Trp64 was the landmark of this site: a large aromatic side chain on a helix of the target, a DUF2789 domain-containing protein from Oceanospirillaceae. Around it the target offered a mixed surface. Phe53 and Tyr60 added more aromatic character, Asp52 and Glu56 brought negative charge, Lys13 and Lys63 brought positive charge, and Gln14, Ser49, Gln50, Ser57 and Ser62 were polar. Gly16 had no side chain at all.

The binder was a nanobody, a single antibody domain that usually grips its target through three loops, CDR1, CDR2 and CDR3. Residues were numbered sequentially along each chain. Every structure and every binding outcome below was computed from structural models; none was measured.

Target sequence: MLYYDTEMQQLFKQLGLNDDPDSIDDFIEQNKIYTHELHIADAPCWSKSQSDFLRESIYYDSKWSDSIDELDIILRN

Starting nanobody: QVQLVQSGGGLVQAGGSLRLSCAASVRDFSLYTMGWYRQAPGKQRELVADIYVGGRTDYADSGKGRFTISRDNAKNTVYLQMNRLKPEDTAVYYCHAGNGFPVEDEAWGQGTQVTVSS

Predicted structure:
Amino acid sequence: MLYYDTEMQQLFKQLGLNDDPDSIDDFIEQNKIYTHELHIADAPCWSKSQSDFLRESIYYDSKWSDSIDELDIILRN
Amino acid sequence: QVQLVQSGGGLVQAGGSLRLSCAASVRDFSLYTMGWYRQAPGKQRELVADIYVGGRTDYADSGKGRFTISRDNAKNTVYLQMNRLKPEDTAVYYCHAGNGFPVEDEAWGQGTQVTVSS
């Protein structure tokens, strides 16, 4: 079980996903991004609202942008 | 700017139900976390319920099982259905939007009085 800090758990909660560590692990394992050029907001795992939230948060450099960048790294490993 | 206009509320007997509504004046309503808070006289404002971008909901223990938060993104509206009301639920209820979204940090509705008589 990987350790996830409070900010990562809050991002999952904000996206409307289960935010316990096991659920985060499962989500990551099920939704790995293998396409190098694919924007994280364009990954097929997101609903329209989730995709739009991610895209807008990155575009505006919101409070969520650092956690989204971390998730992006994790999803591509 | 986000503007929140609340409706509903009023006087109800214990055991009764009320539905609060909050209409938001924003373009991208679906991107906001919405919530309901309440403040009884002499007490601090406390969370009642949140609804997140993906549709997940969280409830404070005081209303869990009796209160339901929902949203209608087509109408830019969030609701609080309150069932089996108790005198202890008497408070001013506030709609809340935002938290960390870059266009709007935080916005509050004007408040709606809910009074539950025994």

Each mutant was built from the running best, which at the outset was the starting nanobody.

## Mutant 1: position 102

The swap put leucine in place of Pro102, in CDR3. What Pro102 touched was unknown, because the starting nanobody had no reliably modelled placement on the target. Predicted binding after the swap was on par with that of the running best, so the starting nanobody was kept. Leu102 had no dependable placement either, so no contact could account for the tie.

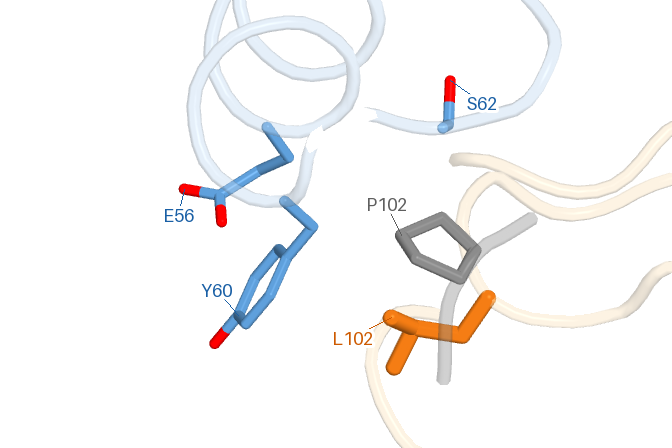
Close-up of leucine (orange) in place of Pro102 (gray), with target residues Glu56, Tyr60 and Ser62 in blue. Dashes in these pictures mark polar contacts in a single prediction; the text follows the consensus of the predictions, so the two can differ.

## Mutant 2: positions 31, 52 and 54

Three swaps came together: phenylalanine in place of Leu31 in CDR1, and glycine in place of Tyr52 and serine in place of Gly54, both in CDR2. The old residues' contacts were still unknown. In this triple mutant, the bond with the target was predicted to be weaker than in the running best, and the starting nanobody stayed. The model again gave no trustworthy pose. Glycine at 52 removed an entire aromatic side chain, which may have hurt, but the trio could not be separated.

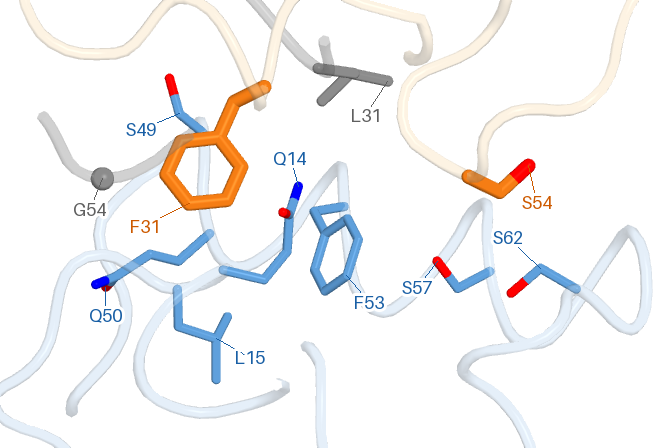
Close-up of phenylalanine in place of Leu31 and serine in place of Gly54, with target residues Gln14, Leu15, Ser49, Gln50, Phe53, Ser57 and Ser62.

## Mutant 3: position 102 again

Isoleucine took the place of Pro102, whose partners on the target remained unresolved. The predicted affinity was at parity with the running best, and the starting nanobody was carried forward. No interface could be read with confidence. Together with the leucine result, this suggested that position 102 tolerated a change of greasy side chain.

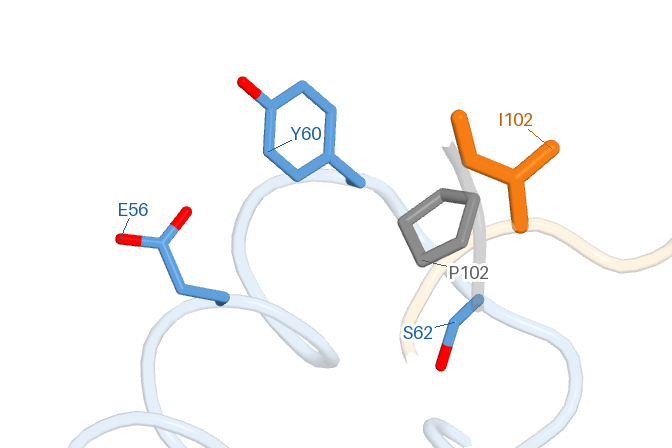
Close-up of isoleucine in place of Pro102, with target residues Glu56, Tyr60 and Ser62.

## Mutant 4: positions 31, 52 and 99

This mutant carried tyrosine in place of Leu31, histidine in place of Tyr52, and phenylalanine in place of Asn99 in CDR3. None of the old residues had a known contact. Predicted binding was worse than that of the running best, which did not change. The new side chains could not be placed reliably, so the loss could not be assigned to any one of them.

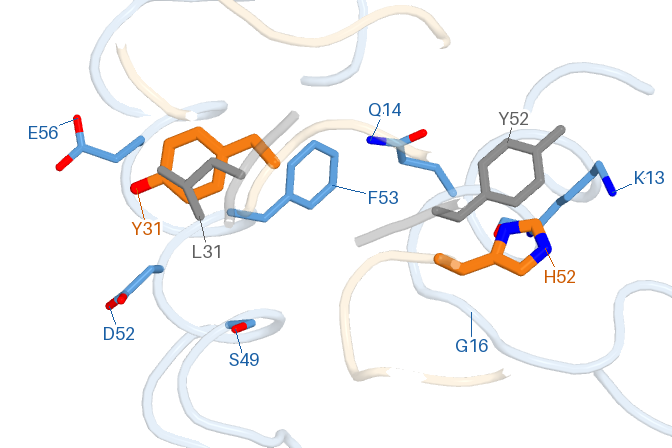
Close-up of tyrosine in place of Leu31 and histidine in place of Tyr52, with target residues Lys13, Gln14, Gly16, Ser49, Asp52, Phe53 and Glu56.

## Mutant 5: position 54

A single swap placed isoleucine where Gly54 had been, in CDR2. Gly54 had no side chain to offer, and its surroundings were not reliably modelled. With Ile54, the bond with the target was predicted to be weaker than in the running best, so the swap was dropped. There was still no dependable pose, but the added bulk may have been unwelcome here.

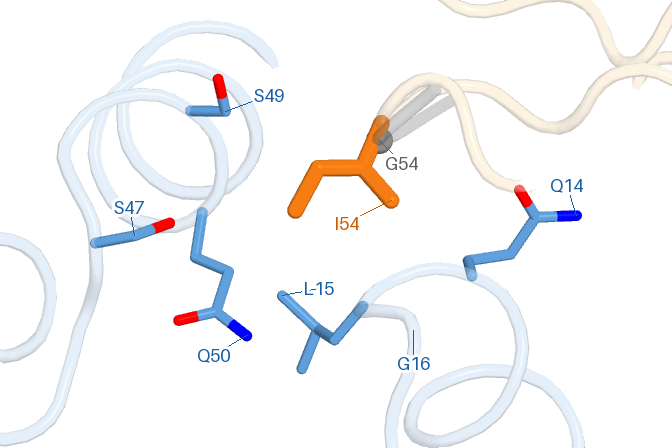
Close-up of isoleucine in place of Gly54, the old binder laid onto the new pose, with target residues Gln14, Leu15, Gly16, Ser47, Ser49 and Gln50.

## Mutant 6: position 52

Lysine replaced Tyr52, alone this time. Tyr52's partners were not yet known. The predicted affinity showed a loss, and the starting nanobody remained the running best. The interface was again unresolved. Lysine gave up the aromatic ring and added a positive charge, and either change could have been responsible.

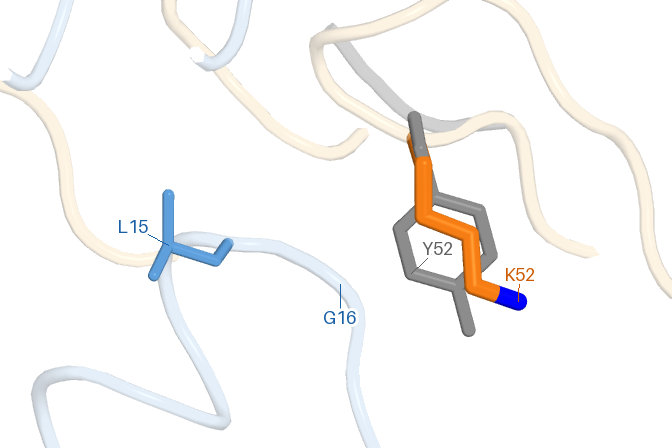
Close-up of lysine in place of Tyr52, the old binder laid onto the new pose, with target residues Leu15 and Gly16.

## Mutant 7: positions 58, 100 and 102

Serine replaced Asp58 in CDR2, tyrosine replaced Gly100 in CDR3, and isoleucine replaced Pro102. No contact was known for any of the old residues. Predicted binding was worse than that of the running best, and none of the swaps was kept. Isoleucine at 102 had been neutral alone, so suspicion fell on the other two, whether the lost negative charge at 58 or the added bulk at 100. Without a reliable pose, the two could not be told apart.

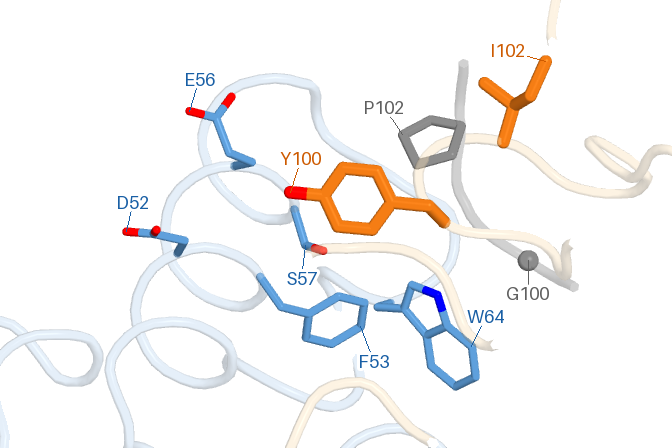
Close-up of tyrosine in place of Gly100 and isoleucine in place of Pro102, the old binder laid onto the new pose, with target residues Asp52, Phe53, Glu56, Ser57 and Trp64.

## Mutant 8: positions 52, 56 and 103

Here phenylalanine replaced Tyr52, methionine replaced Arg56 in CDR2, and glycine replaced Val103 in CDR3. The old contacts were unresolved. In this triple mutant, the bond with the target was predicted to be about as strong as in the running best, so the starting nanobody stayed. The new contacts were unresolved too. Phenylalanine kept the aromatic ring of Tyr52, which may be why this change at 52 was tolerated, although opposing effects within the trio could not be excluded.

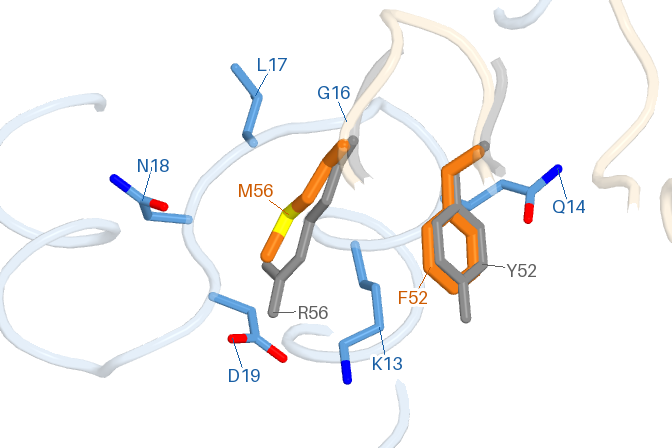
Close-up of methionine in place of Arg56 and phenylalanine in place of Tyr52, with target residues Lys13, Gln14, Gly16, Leu17, Asn18 and Asp19.

## Mutant 9: positions 31 and 52

Phenylalanine replaced Leu31 and asparagine replaced Tyr52. Neither old residue had a known partner. The predicted affinity showed a loss, and the running best was unchanged. No pose could be trusted. Asparagine was small, polar and not aromatic, a plausible liability at 52, but Phe31 may have contributed as well.

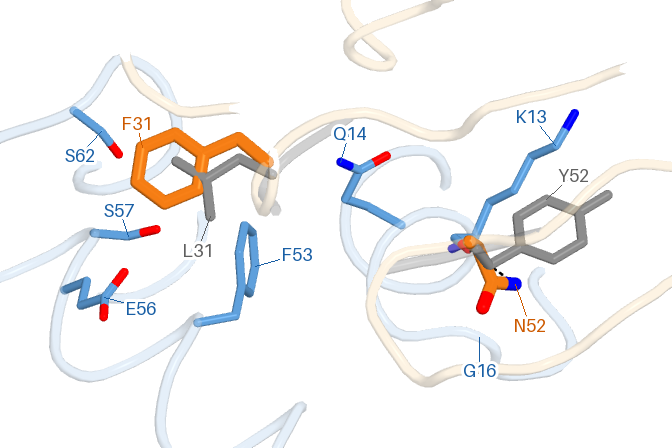
Close-up of phenylalanine in place of Leu31 and asparagine in place of Tyr52, the old binder laid onto the new pose, with target residues Lys13, Gln14, Gly16, Phe53, Glu56, Ser57 and Ser62.

## Mutant 10: positions 98 and 101

Two CDR3 swaps came together: tyrosine in place of Gly98 and isoleucine in place of Phe101. What the old residues touched was unknown. Predicted binding was far better than that of the running best, and this double mutant became the new one.

A confident interface now appeared. Tyr98 lay against the target's Trp64, hydrogen-bonded to Lys63, and reached Gln14 through its own backbone. Ile101 nestled among Phe53, Glu56, Ser57, Tyr60 and Ser62. Tyrosine could supply both aromatic surface and polarity, which suited this mixed patch, but the pair shared the credit.

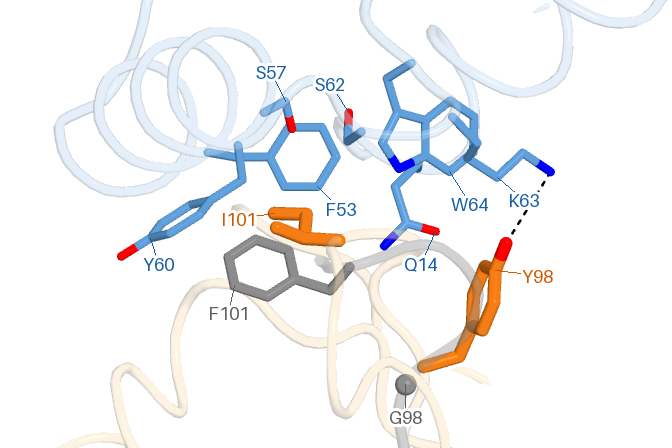
Close-up of isoleucine in place of Phe101 and tyrosine in place of Gly98, with target residues Gln14, Phe53, Ser57, Tyr60, Ser62, Lys63 and Trp64.

## Mutant 11: positions 56, 98 and 99

Leucine replaced Arg56, glutamine replaced Tyr98, and glycine replaced Asn99. In the running best, Arg56 lay against Gly16 and hydrogen-bonded to Asn18, Tyr98 engaged Trp64, Lys63 and Gln14, and the backbone of Asn99 hydrogen-bonded to Trp64. With all three swapped, the bond with the target was predicted to be far weaker than in the running best, which stayed. The confident pose disappeared. Losing the aromatic ring at 98 may have mattered, though the trio hid each swap's share.

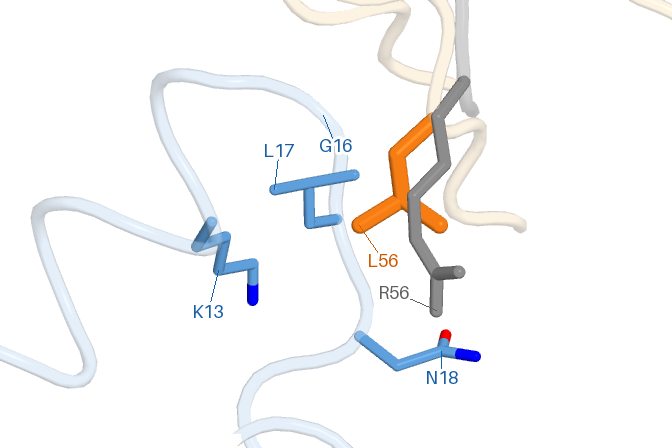
Close-up of leucine in place of Arg56, with target residues Lys13, Gly16, Leu17 and Asn18.

## Mutant 12: positions 53, 56 and 98

Alanine replaced Val53 in CDR2, glycine replaced Arg56, and glycine replaced Tyr98. Val53 had rested on Ser49, Gln50 and Phe53 of the target; Arg56 and Tyr98 had the contacts just described. The predicted affinity showed a large loss, and the running best held.

The pose shifted. Ala53 made only slight contact, Gly98 had no lasting contact, and Leu31 lost its hold on Asp52 and Phe53. Gly56 gained a backbone-to-backbone hydrogen bond with Gln14, and the binder's Asp58 formed a salt bridge with Lys13. These gains evidently did not make up for the side-chain surface lost.

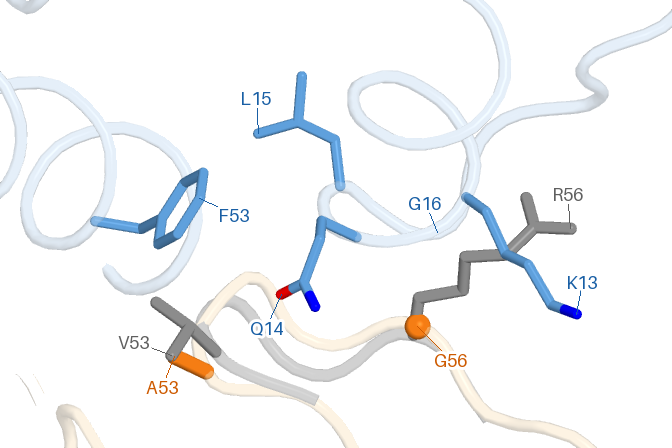
Close-up of alanine in place of Val53 and glycine in place of Arg56, the old binder laid onto the new pose, with target residues Lys13, Gln14, Leu15, Gly16 and Phe53.

## Mutant 13: position 52

Isoleucine replaced Tyr52, which in the running best had lain against Lys13 and Gly16. Predicted binding was far worse than that of the running best, so Tyr52 was kept. The reliable placement was lost with this one swap. Isoleucine was greasy but not aromatic, so the ring itself seemed to matter here.

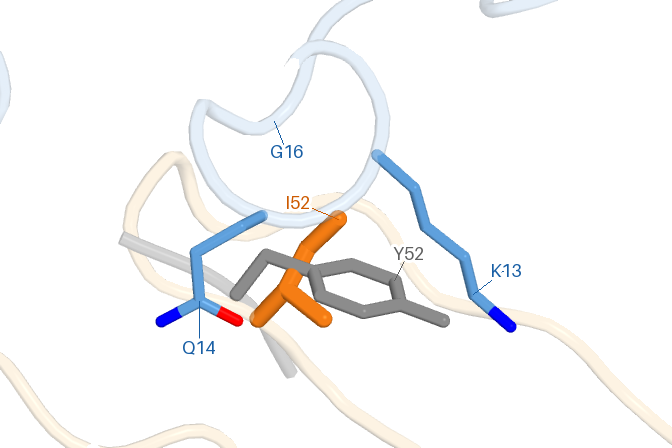
Close-up of isoleucine in place of Tyr52, with target residues Lys13, Gln14 and Gly16.

## Mutant 14: positions 98, 101 and 102

Glycine replaced Tyr98, phenylalanine replaced Ile101, and serine replaced Pro102. Tyr98 had engaged Trp64, Lys63 and Gln14; Ile101 had sat among Phe53, Glu56, Ser57, Tyr60 and Ser62; Pro102 had touched Ser62. In this triple mutant, the bond with the target was predicted to be weaker than in the running best, which was retained.

Gly98 kept only a trace of contact with Gln14, and Ser102 had no stable partner. Phe101 still covered much of the same patch, exchanging Tyr60 for Trp64. The contacts therefore pointed to the missing tyrosine side chain as the likelier cause, without proving it.

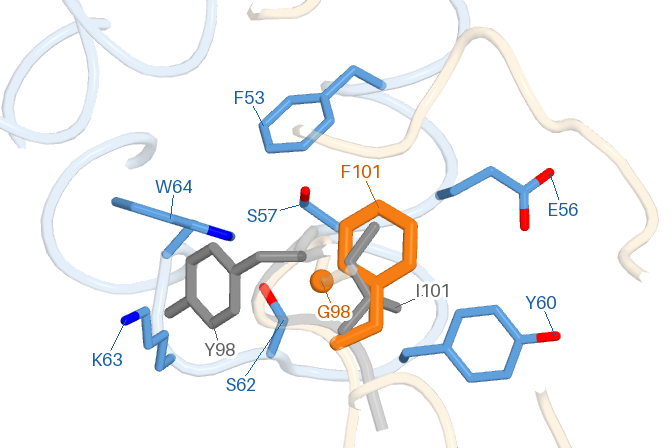
Close-up of phenylalanine in place of Ile101 and glycine in place of Tyr98, with target residues Phe53, Glu56, Ser57, Tyr60, Ser62, Lys63 and Trp64.

## Mutant 15: positions 54 and 100

Serine replaced Gly54, and glutamine replaced Gly100. Gly54 had only grazed Ser49, while Gly100 shared a backbone-to-backbone hydrogen bond with Lys63. The predicted affinity showed a large loss, and both glycines stayed. No confident pose survived. Adding a side chain at either place may have disturbed the fit, but the pair could not be split.

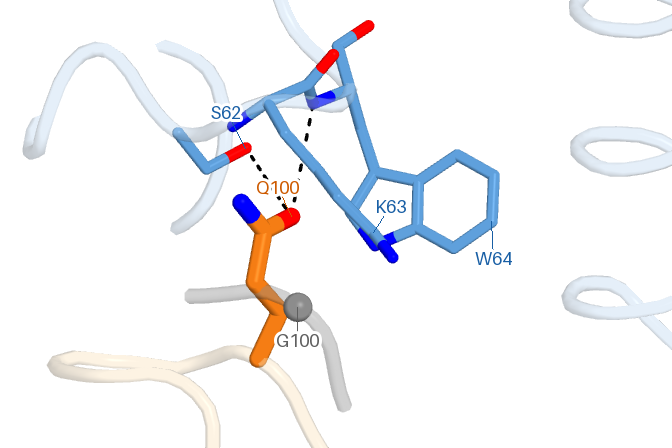
Close-up of glutamine in place of Gly100, with target residues Ser62, Lys63 and Trp64.

## Mutant 16: positions 56, 98 and 101

Methionine replaced Arg56, alanine replaced Tyr98, and phenylalanine replaced Ile101. The old residues had covered, in turn, Gly16 and Asn18; Trp64, Lys63 and Gln14; and the patch around Phe53 and Tyr60. Predicted binding was far worse than that of the running best, which did not move. The interface was no longer resolved. Alanine was too small to replace tyrosine's aromatic surface, a likely part of the loss.

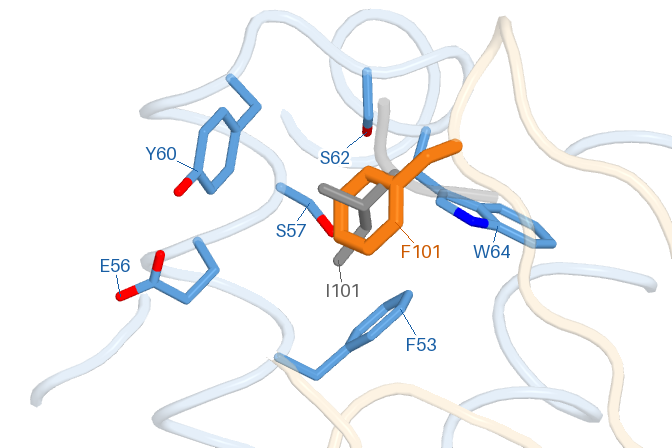
Close-up of phenylalanine in place of Ile101, with target residues Phe53, Glu56, Ser57, Tyr60, Ser62 and Trp64.

## Mutant 17: positions 52, 56 and 102

Phenylalanine replaced Tyr52, alanine replaced Arg56, and serine replaced Pro102. Tyr52 had lain against Lys13 and Gly16, Arg56 had touched Gly16 and hydrogen-bonded to Asn18, and Pro102 had met Ser62. In this triple mutant, the bond with the target was predicted to be stronger than in the running best, and all three swaps were carried forward.

Phe52 kept Lys13 and Gly16 and added Gln14. Ala56 stayed against Gly16 but gave up Asn18, and Ser102 had no steady contact. Asp58 now formed a salt bridge with Lys13, an attraction of opposite charges that may have helped. The trio earned the gain jointly.

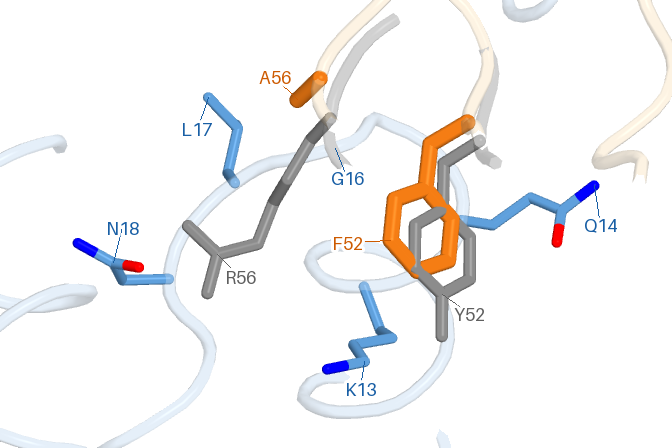
Close-up of phenylalanine in place of Tyr52 and alanine in place of Arg56, with target residues Lys13, Gln14, Gly16, Leu17 and Asn18.

## Mutant 18: position 31

Isoleucine replaced Leu31, which had lain against Asp52, Phe53 and Glu56. The predicted affinity showed a gain, and the swap was kept. Ile31 touched the same residues as before, while the binder's Asp28 came close to the like-charged Asp52, which should not help. The contacts did not explain the improvement; a subtle difference in shape was possible.

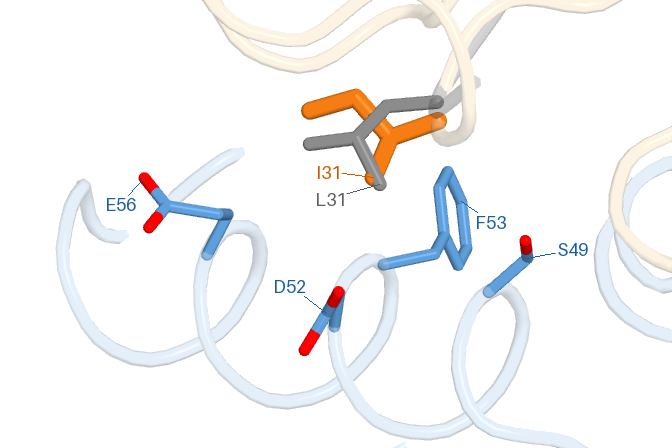
Close-up of isoleucine in place of Leu31, with target residues Ser49, Asp52, Phe53 and Glu56.

## The best design and what the site wanted

The last mutant was the overall best, predicted to bind far better than the starting nanobody and modelled with a confident interface. Whether it binds in reality is unknown.

Final nanobody: QVQLVQSGGGLVQAGGSLRLSCAASVRDFSIYTMGWYRQAPGKQRELVADIFVGGATDYADSGKGRFTISRDNAKNTVYLQMNRLKPEDTAVYYCHAYNGISVEDEAWGQGTQVTVSS

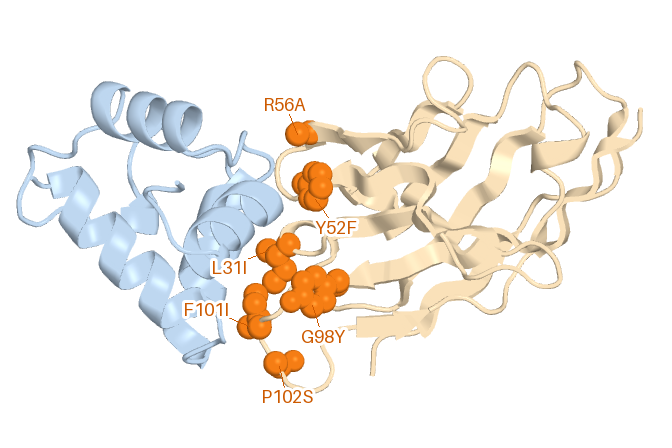
The whole final complex, with the target in pale blue, the binder in pale orange, and side chains that differ from the start as orange spheres.

The predictions favored an aromatic residue at binder position 52, against Lys13, Gln14 and Gly16. Lysine and isoleucine each did worse there alone, while phenylalanine appeared only in mutants that held level or improved. Histidine appeared only in a losing trio, so its own effect stayed open.

In CDR3, they favored tyrosine at 98, beside Trp64 and Lys63, and isoleucine at 101, over the patch around Phe53 and Tyr60. The two arrived together, and every mutant that removed Tyr98 lost, always with other swaps present. At 31, isoleucine beat leucine in a direct comparison, whereas phenylalanine and tyrosine appeared only in losing combinations. Val53 also filled space against Ser49, Gln50 and Phe53, and its one replacement, alanine, came in a losing trio.

Charge and polarity needed more caution. Asp58 could pair with Lys13, yet that salt bridge also appeared in a mutant that lost badly, so it could not carry the interface alone. Asp28, near Asp52 and Glu56, remained a possible weak point. Position 56 accepted alanine within a winning trio, so Arg56's hydrogen bond to Asn18 seemed dispensable in that setting. Position 102 looked permissive.

The predictions advised against bulk at Gly54, where isoleucine alone did worse, and urged caution at Gly100, whose replacements lost only in company. The broad lesson was to cover the aromatic patch with well-fitted greasy and aromatic side chains first, and to count on charge pairs only once that cover was in place.